The target is a ubiquitin related modifier 1 family protein from Ruminiclostridium papyrosolvens.

Target sequence: MVNVEVSKAICDIGTRQIENSNITISEMLNLLSQESEVFRRNVFTEENEISSHILIFVNSSDYRAKGGADYVLNDNDDIKILALLGGG

Starting nanobody, numbered sequentially along the chain: DVQLVESGGGLVNPGGSLRLSCAASGRTFSRSIMGWFRQAPGKEREFVVAISSGGATADAVSLEGRFTISRDNAKNTVYLQINSLRPEDTAVYYCASLGYYYSGGDYVVDNNQYWGQGTLVTVSS

Predicted complex (target, then binder):
């Protein structure tokens, strides 16, 4: 089971538990986008890339240190998805 | 390279407040996304709050808005204001540069993350 926390700056999903295994961060983001159109619009660019203002942490590490969007989720992973609005 | 040095930790009573500071040296602090993390005894390090180069902030929802980050780019310093302290806030608090660098109207990935040594906050139980 994977715990996913979504910042209220993104949408009102809040916390979710994902029972799926062998999915990547990219696939997880797509699942959340199917649940919430607001999530999709805030997280992805029109080119379906993760927006540069989105932070993703896997067990308190930036996901890119873990191999990026291809990182395969493990049981008991703690995922935090944040938005930094109003960038400079 | 960037060096980060935290200060301001100490012993406080429940309900009290603290302001932590993080002095940055080296490269272009003003363009970097900065953050605070904490690690309680026996737990993994967890995200607390981050601030963009332009001052926009994002915090961990579970902390209920009690943690406020700010930055002073002229002093190369990031602050963490912690209010309504609880015993579960006892942890070593770390300042970090998150490897995102603002240039040309967008963020460029720097691939380098920098961490401070940490400052201990203890809230009496």
């Amino acid at each position: 089971m994977v715990n996913v926390e979504v910042s209220k700056a993104i949408c009102d999903i809040g916390t979710r538990q994902i029972e799926n295994s062998n999915i990547t961060i990219s696939e997880m983001l797509n699942l959340l986008s199917q649940e919430s159109e607001v999530f999709r619009r805030n997280v992805f660019t029109e080119e379906n890339e993760i927006s540069s203002h989105i932070l993703i942490f896997v067990n308190s590490s930036d996901y890119r240190a873990k191999g990026g969007a291809d990182y395969v989720l493990n049981d008991n992973d703690d995922i935090k998805i944040l938005a930094l609005l109003g960038g400079g | 390279d960037v060096q980060l040095v935290e200060s301001g930790g100490g012993l406080v009573n429940p309900g009290g407040s603290l302001r932590l500071s993080c002095a940055a040296s080296g490269r272009t602090f003003s363009r970097s996304i900065m953050g605070w993390f904490r690690q309680a005894p026996g737990k993994e390090r967890e995200f607390v709050v981050a601030i963009s180069s332009g001052g926009a902030t994002a915090d961990a929802v579970s902390l209920e808005g009690r943690f406020t980050i700010s930055r002073d780019n002229a002093k190369n310093t990031v602050y963490l204001q912690i209010n309504s302290l609880r015993p579960e806030d006892t942890a070593v608090y770390y300042c970090a540069s998150l490897g995102y660098y603002y240039s040309g109207g967008d963020y460029v990935v720097d691939n380098n993350q920098y961490w401070g040594q940490g400052t201990l906050v203890t809230v009496s139980s």

All structures and effects here are computed, not measured, and come from comparing predicted interfaces.

The first variant is Y102W, in the binder's CDR3. The starting design has no reliable placement on the target, so Y102 has no assignable partner. The change is predicted to be tolerated, making no real difference. The binding mode stays uncertain with the larger ring, and the starting design remains the incumbent.

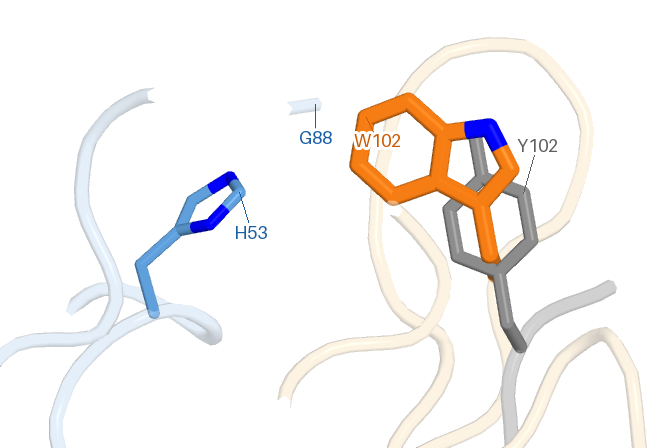
Y102W near target H53 and G88, with the old side chain in gray, the new one in orange and target residues in blue. In every panel, a dashed line is a polar contact in that particular model; a bond that most other predictions lack is treated as absent in the text.

S52W/D106L puts hydrophobic side chains at two polar positions in CDR2 and CDR3, again with no dependable contacts to start from. The pair is predicted to be damaging and is dropped. This variant also lacks a clear placement, so no contact explains the loss.

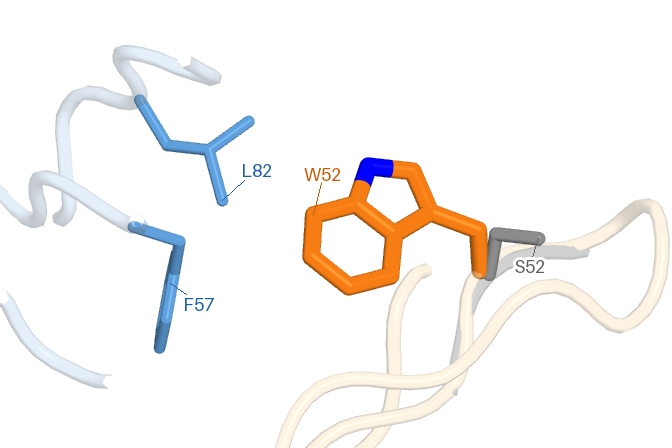
S52W with target F57 and L82, the old binder overlaid on the new pose.

Y100P/N111T changes two CDR3 residues whose partners are likewise unknown. The prediction is advantageous, and this becomes the incumbent. The binder now has a defined position on the target, although neither new residue makes a consistent contact. Proline restricts the backbone and threonine is β-branched, so the pair may act by shaping the loop.

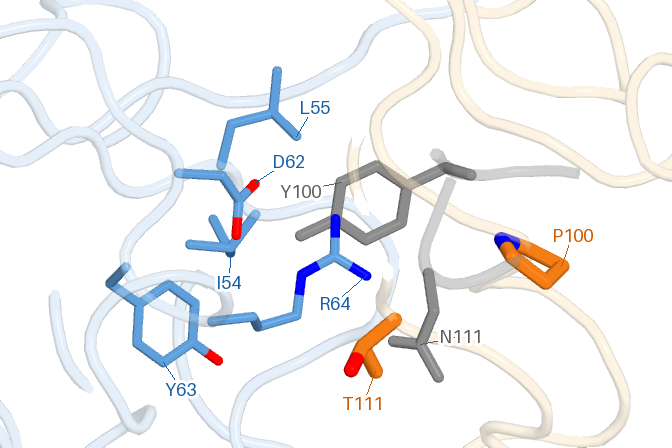
Y100P/N111T with target I54, L55, D62, Y63 and R64.

Next comes S52M/A58M/Y101W. In CDR2, S52 grazes target L84 and A58 rests against it, while Y101 in CDR3 lies against the target's S52 and R64. Enlarging all three is predicted to be severely damaging. The model can no longer place the binder with confidence. Crowding around L84 is a plausible cause, though the tryptophan could also contribute.

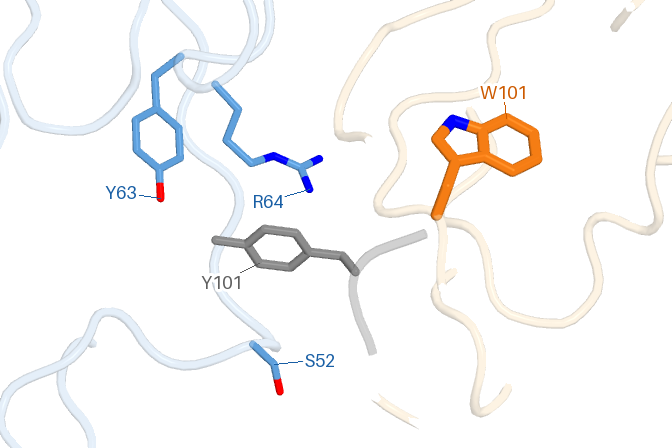
Y101W with target S52, Y63 and R64, the variant overlaid on the earlier pose.

S52A/Y101G removes the hydroxyl beside target L84 and the ring that meets the target's S52 and R64. This combination is predicted to be damaging, so the incumbent stays. The placement again becomes uncertain, perhaps because glycine gives up packing and loosens CDR3.

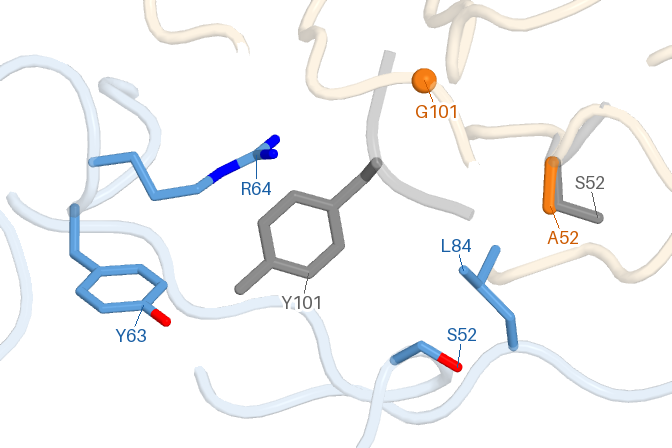
Y101G and S52A with target S52, Y63, R64 and L84, the variant overlaid on the earlier pose.

S52G/Q113T removes the serine side chain near target L84 and shortens a CDR3 glutamine that leans on target A65. The predicted effect is damaging, and both changes are discarded. No dependable binding mode remains. Added flexibility in CDR2 or lost reach in CDR3 could each account for that.

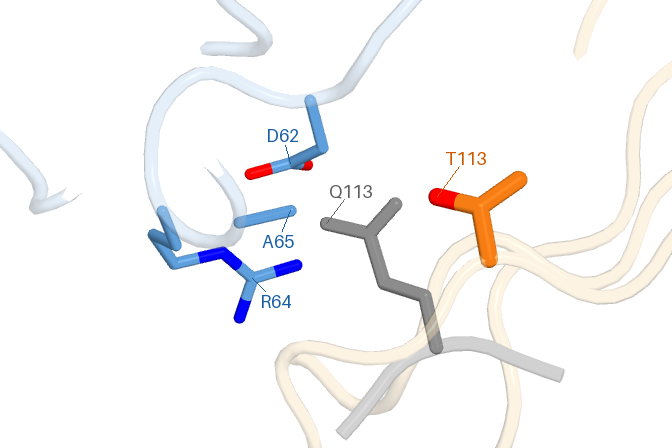
Q113T with target D62, R64 and A65.

I33L/G55D/T57V involves two loops. I33 in CDR1 sits against target L55, G55 in CDR2 has no regular partner, and T57 forms a backbone-to-backbone hydrogen bond with target L85. Together the changes are predicted to be advantageous, and all three are carried forward.

L33 and V57 keep the old contacts, D55 brushes the target's G86–G88 tail, and binder G54 gains a backbone bond to G88. Meanwhile, binder L98 loses its backbone bond to target R64, and Y101 leaves the target's S52 and R64. Better pairing of CDR2 with the tail may outweigh those losses, but no single change can take the credit.

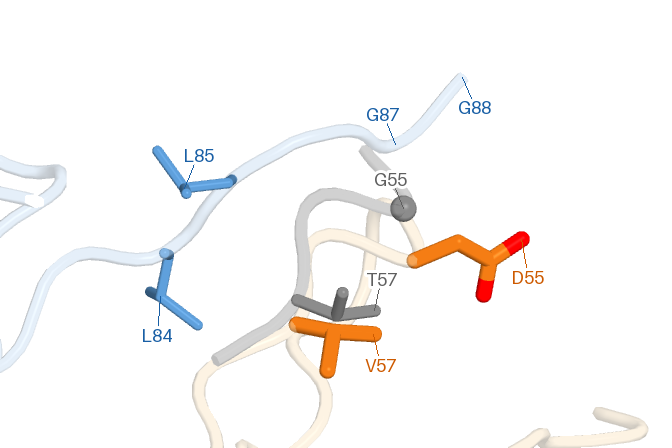
T57V and G55D with target L84, L85, G87 and G88.

In G54E/Y107K, the CDR2 glycine is the one bonded to target G88, and the CDR3 tyrosine only skims target R64. This variant is predicted to be advantageous and replaces the incumbent. E54 preserves the backbone bond, while K107 has no lasting contact. With nothing added at the interface, the contacts leave the gain unexplained.

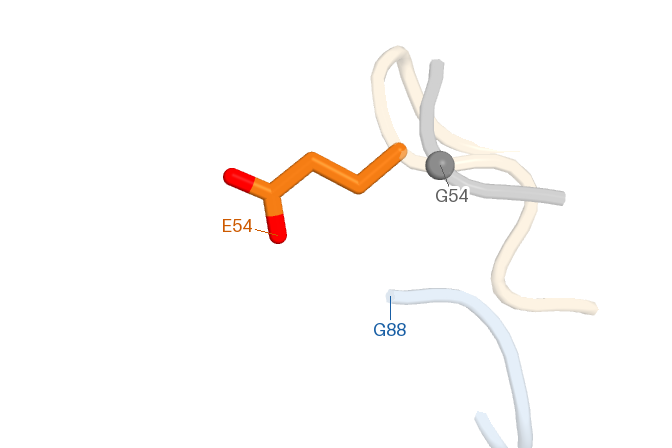
G54E with target G88.

L98M changes a single CDR3 residue that lies against target F57. It is predicted to be strongly advantageous and joins the incumbent. M98 retains F57 and also reaches target D62. Nearby, binder T111 now touches target R64 and hydrogen-bonds to its backbone, while Q113 trades its contact with target A65 for a bond to the backbone of S60.

Methionine is unbranched and more flexible than leucine. It probably fits this surface in a way that lets the rest of CDR3 settle along the target's S60–R64 stretch.

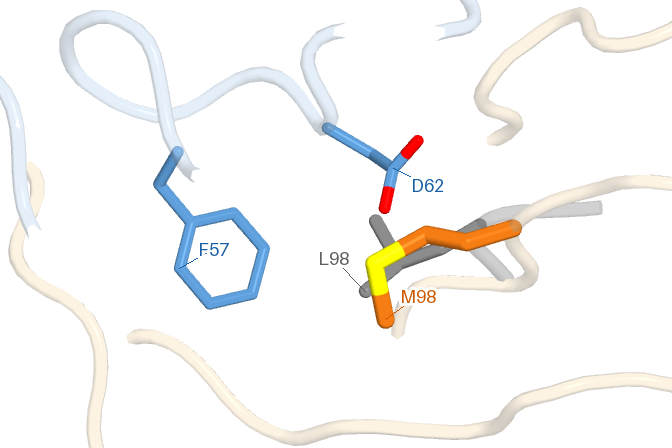
L98M with target F57 and D62.

G99K adds a long, positive side chain at the next position, where glycine hydrogen-bonds through its backbone to target R64. The change is predicted to be severely damaging. K99 keeps that bond and lies against R64, and binder Y101 regains contact there. However, P100, which by now rests on R64, loses its hold, and T111 loses both its packing and its hydrogen bond. The lysine seems to displace its neighbours, and its charge is a poor match for arginine.

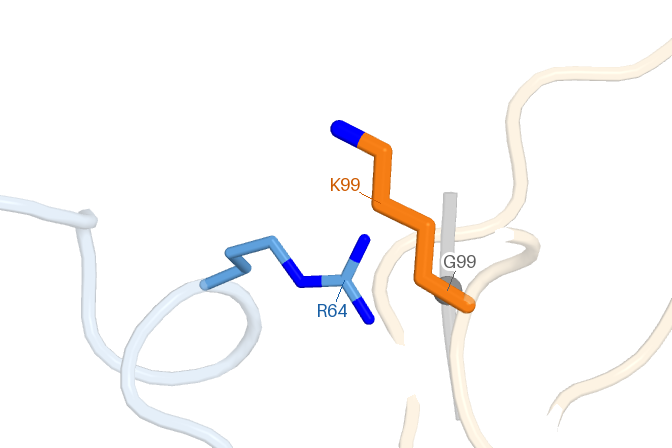
G99K with target R64.

L33P/D59R replaces the CDR1 leucine that covers target L55 and reverses the charge of a CDR2 residue at the edge of target L82. A heavily damaging effect is predicted, and neither change is kept. P33 no longer holds L55, whereas R59 touches L82 as lightly as the aspartate did. Lost hydrophobic packing is the likelier cause, though the charge reversal is not tested alone.

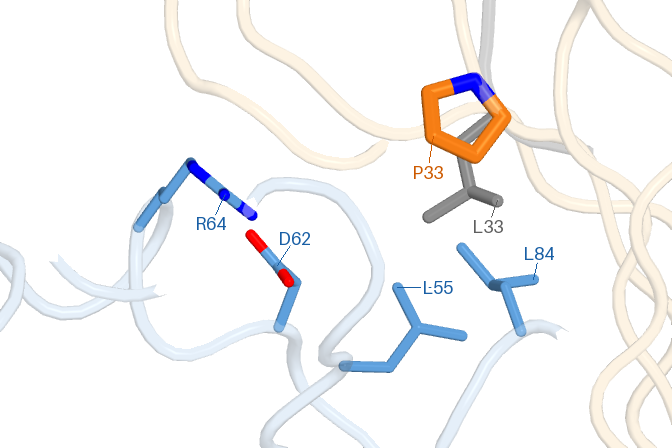
L33P with target L55, D62, R64 and L84.

A58F puts an aromatic ring where a CDR2 methyl group meets target L84. On its own, this change is predicted to be severely damaging. The binder loses its defined placement, which suggests there is little room beyond alanine. That reading also fits the earlier variant containing A58M.

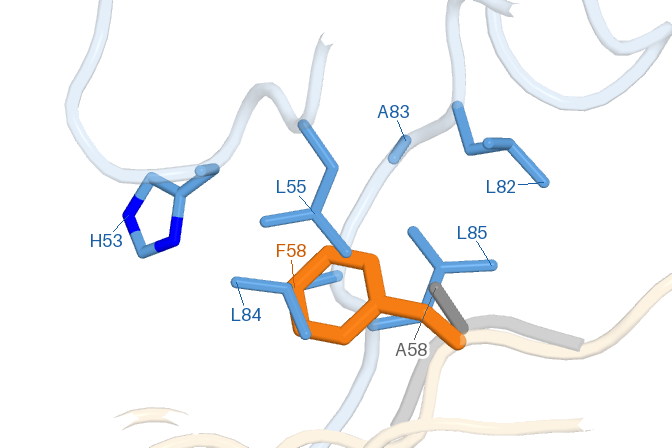
A58F with target H53, L55 and L82–L85, the variant overlaid on the earlier pose.

G99Q returns to the glycine whose backbone bonds to target R64, this time with a neutral side chain. The prediction is damaging, though less so than for lysine. Q99 lies against R64 and hydrogen-bonds to its backbone, but binder P100 again loses contact. Since both replacements dislodge P100, charge cannot be the whole explanation, and the loop probably needs glycine's small size or backbone freedom.

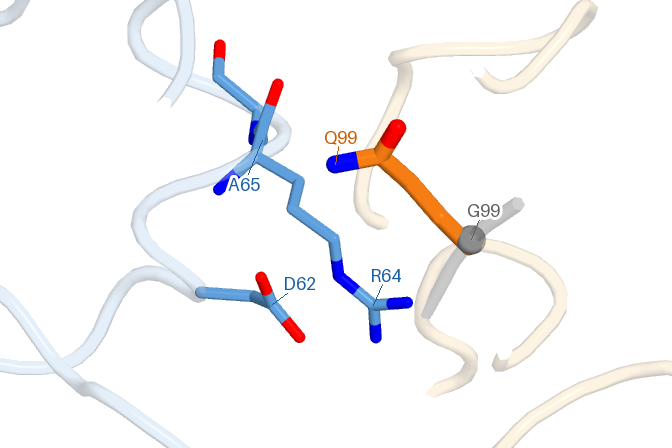
G99Q with target D62, R64 and A65.

A56I/P100A enlarges a CDR2 alanine resting on target L84 and removes the CDR3 proline ring that sits on target R64. The combination is predicted to be highly damaging, and the incumbent stands. The modelled placement becomes unreliable. Crowding at L84, a slacker CDR3, or both could be responsible.

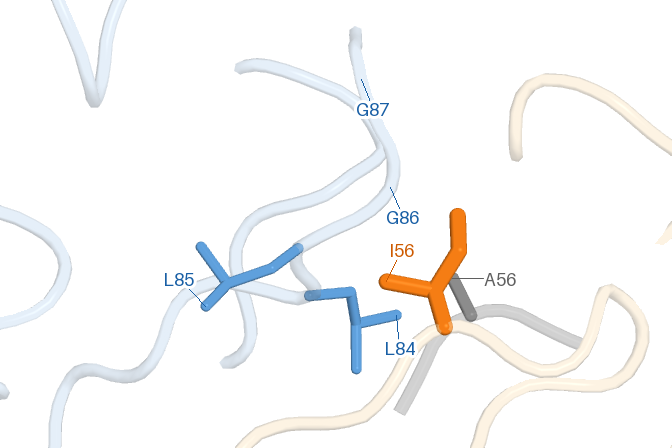
A56I with target L84, L85, G86 and G87.

E54S shortens and neutralizes the CDR2 residue whose backbone pairs with target G88. Serine is predicted to be damaging, so glutamate stays. The backbone bond survives, and the contacts do not account for the difference. The comparison does suggest that E54 contributed to the earlier gain from G54E/Y107K.

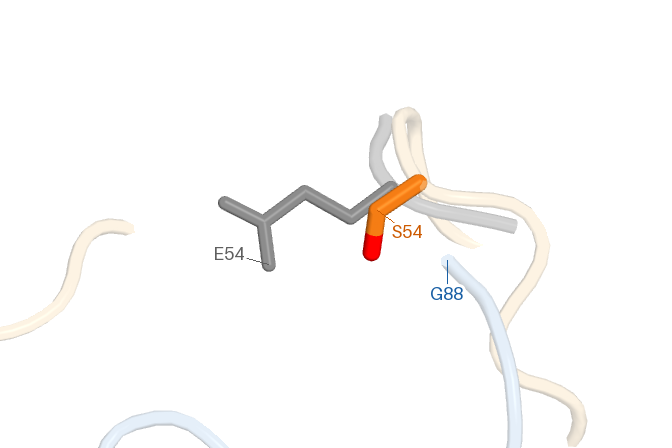
E54S with target G88.

S52Y/Q113T alters two separate contact points. Binder S52 now packs against target L84, while Q113 touches target S61 and hydrogen-bonds to the backbones of S60 and D62. This variant is predicted to be severely damaging. The binder adopts a different pose, with Y52 against target F57, K80 and L82, and T113 bonded to the backbone of G86. Tyrosine may be too large for the original site and threonine too short, and the new contacts apparently do not compensate.

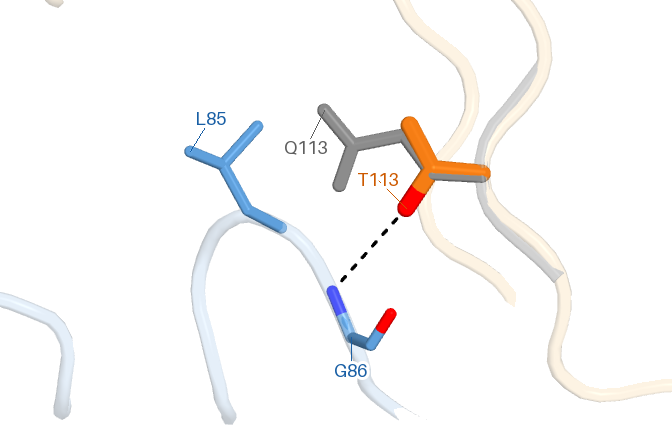
Q113T with target L85 and G86, the old binder overlaid on the new pose.

The best design overall is the incumbent established by L98M. It carries I33L/G54E/G55D/T57V/L98M/Y100P/Y107K/N111T and has a confidently modelled interface, predicted to be far better than that of the start.

Final sequence: DVQLVESGGGLVNPGGSLRLSCAASGRTFSRSLMGWFRQAPGKEREFVVAISSEDAVADAVSLEGRFTISRDNAKNTVYLQINSLRPEDTAVYYCASMGPYYSGGDKVVDTNQYWGQGTLVTVSS

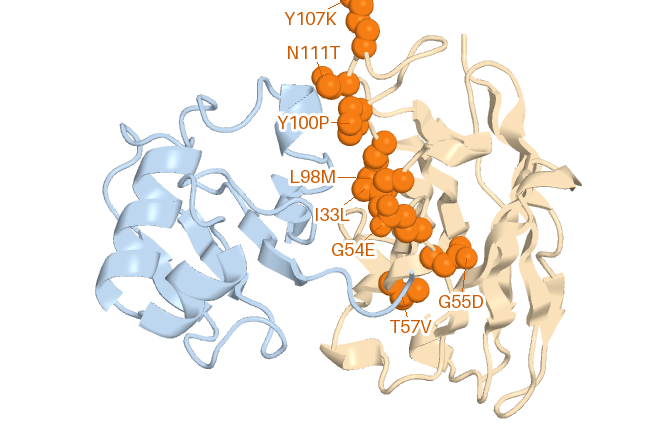
The final complex, with the target in pale blue, the binder in pale orange and the side chains that differ from the start as orange spheres.

The predictions favor a binder that covers the target's hydrophobic strand residues and hydrogen-bonds to the backbone on either side. On the strands, binder L33 covers target L55, and framework F37 and F47 meet F57, with F47 also reaching L82. Position 98 does much better with flexible methionine than with leucine against F57.

Toward the target's tail, the predictions favor small side chains around L84, supplied by binder S52, A56 and A58. Binder V57 and E54 pair through their backbones with target L85 and G88, and glutamate is preferred to serine at position 54.

Along the target's S60–R64 stretch, the favored arrangement has binder G99, P100 and T111 gathered around R64. The long polar side chain of Q113 reaches the backbones of target S60 and D62, while framework R45 and W115 also contact S60.

The clearest things to avoid are a bulky residue at binder position 58 and a long side chain at 99. Replacing S52, enlarging A56, shortening Q113, removing P100 and putting proline at 33 also appear unfavorable, although each is seen only alongside other changes.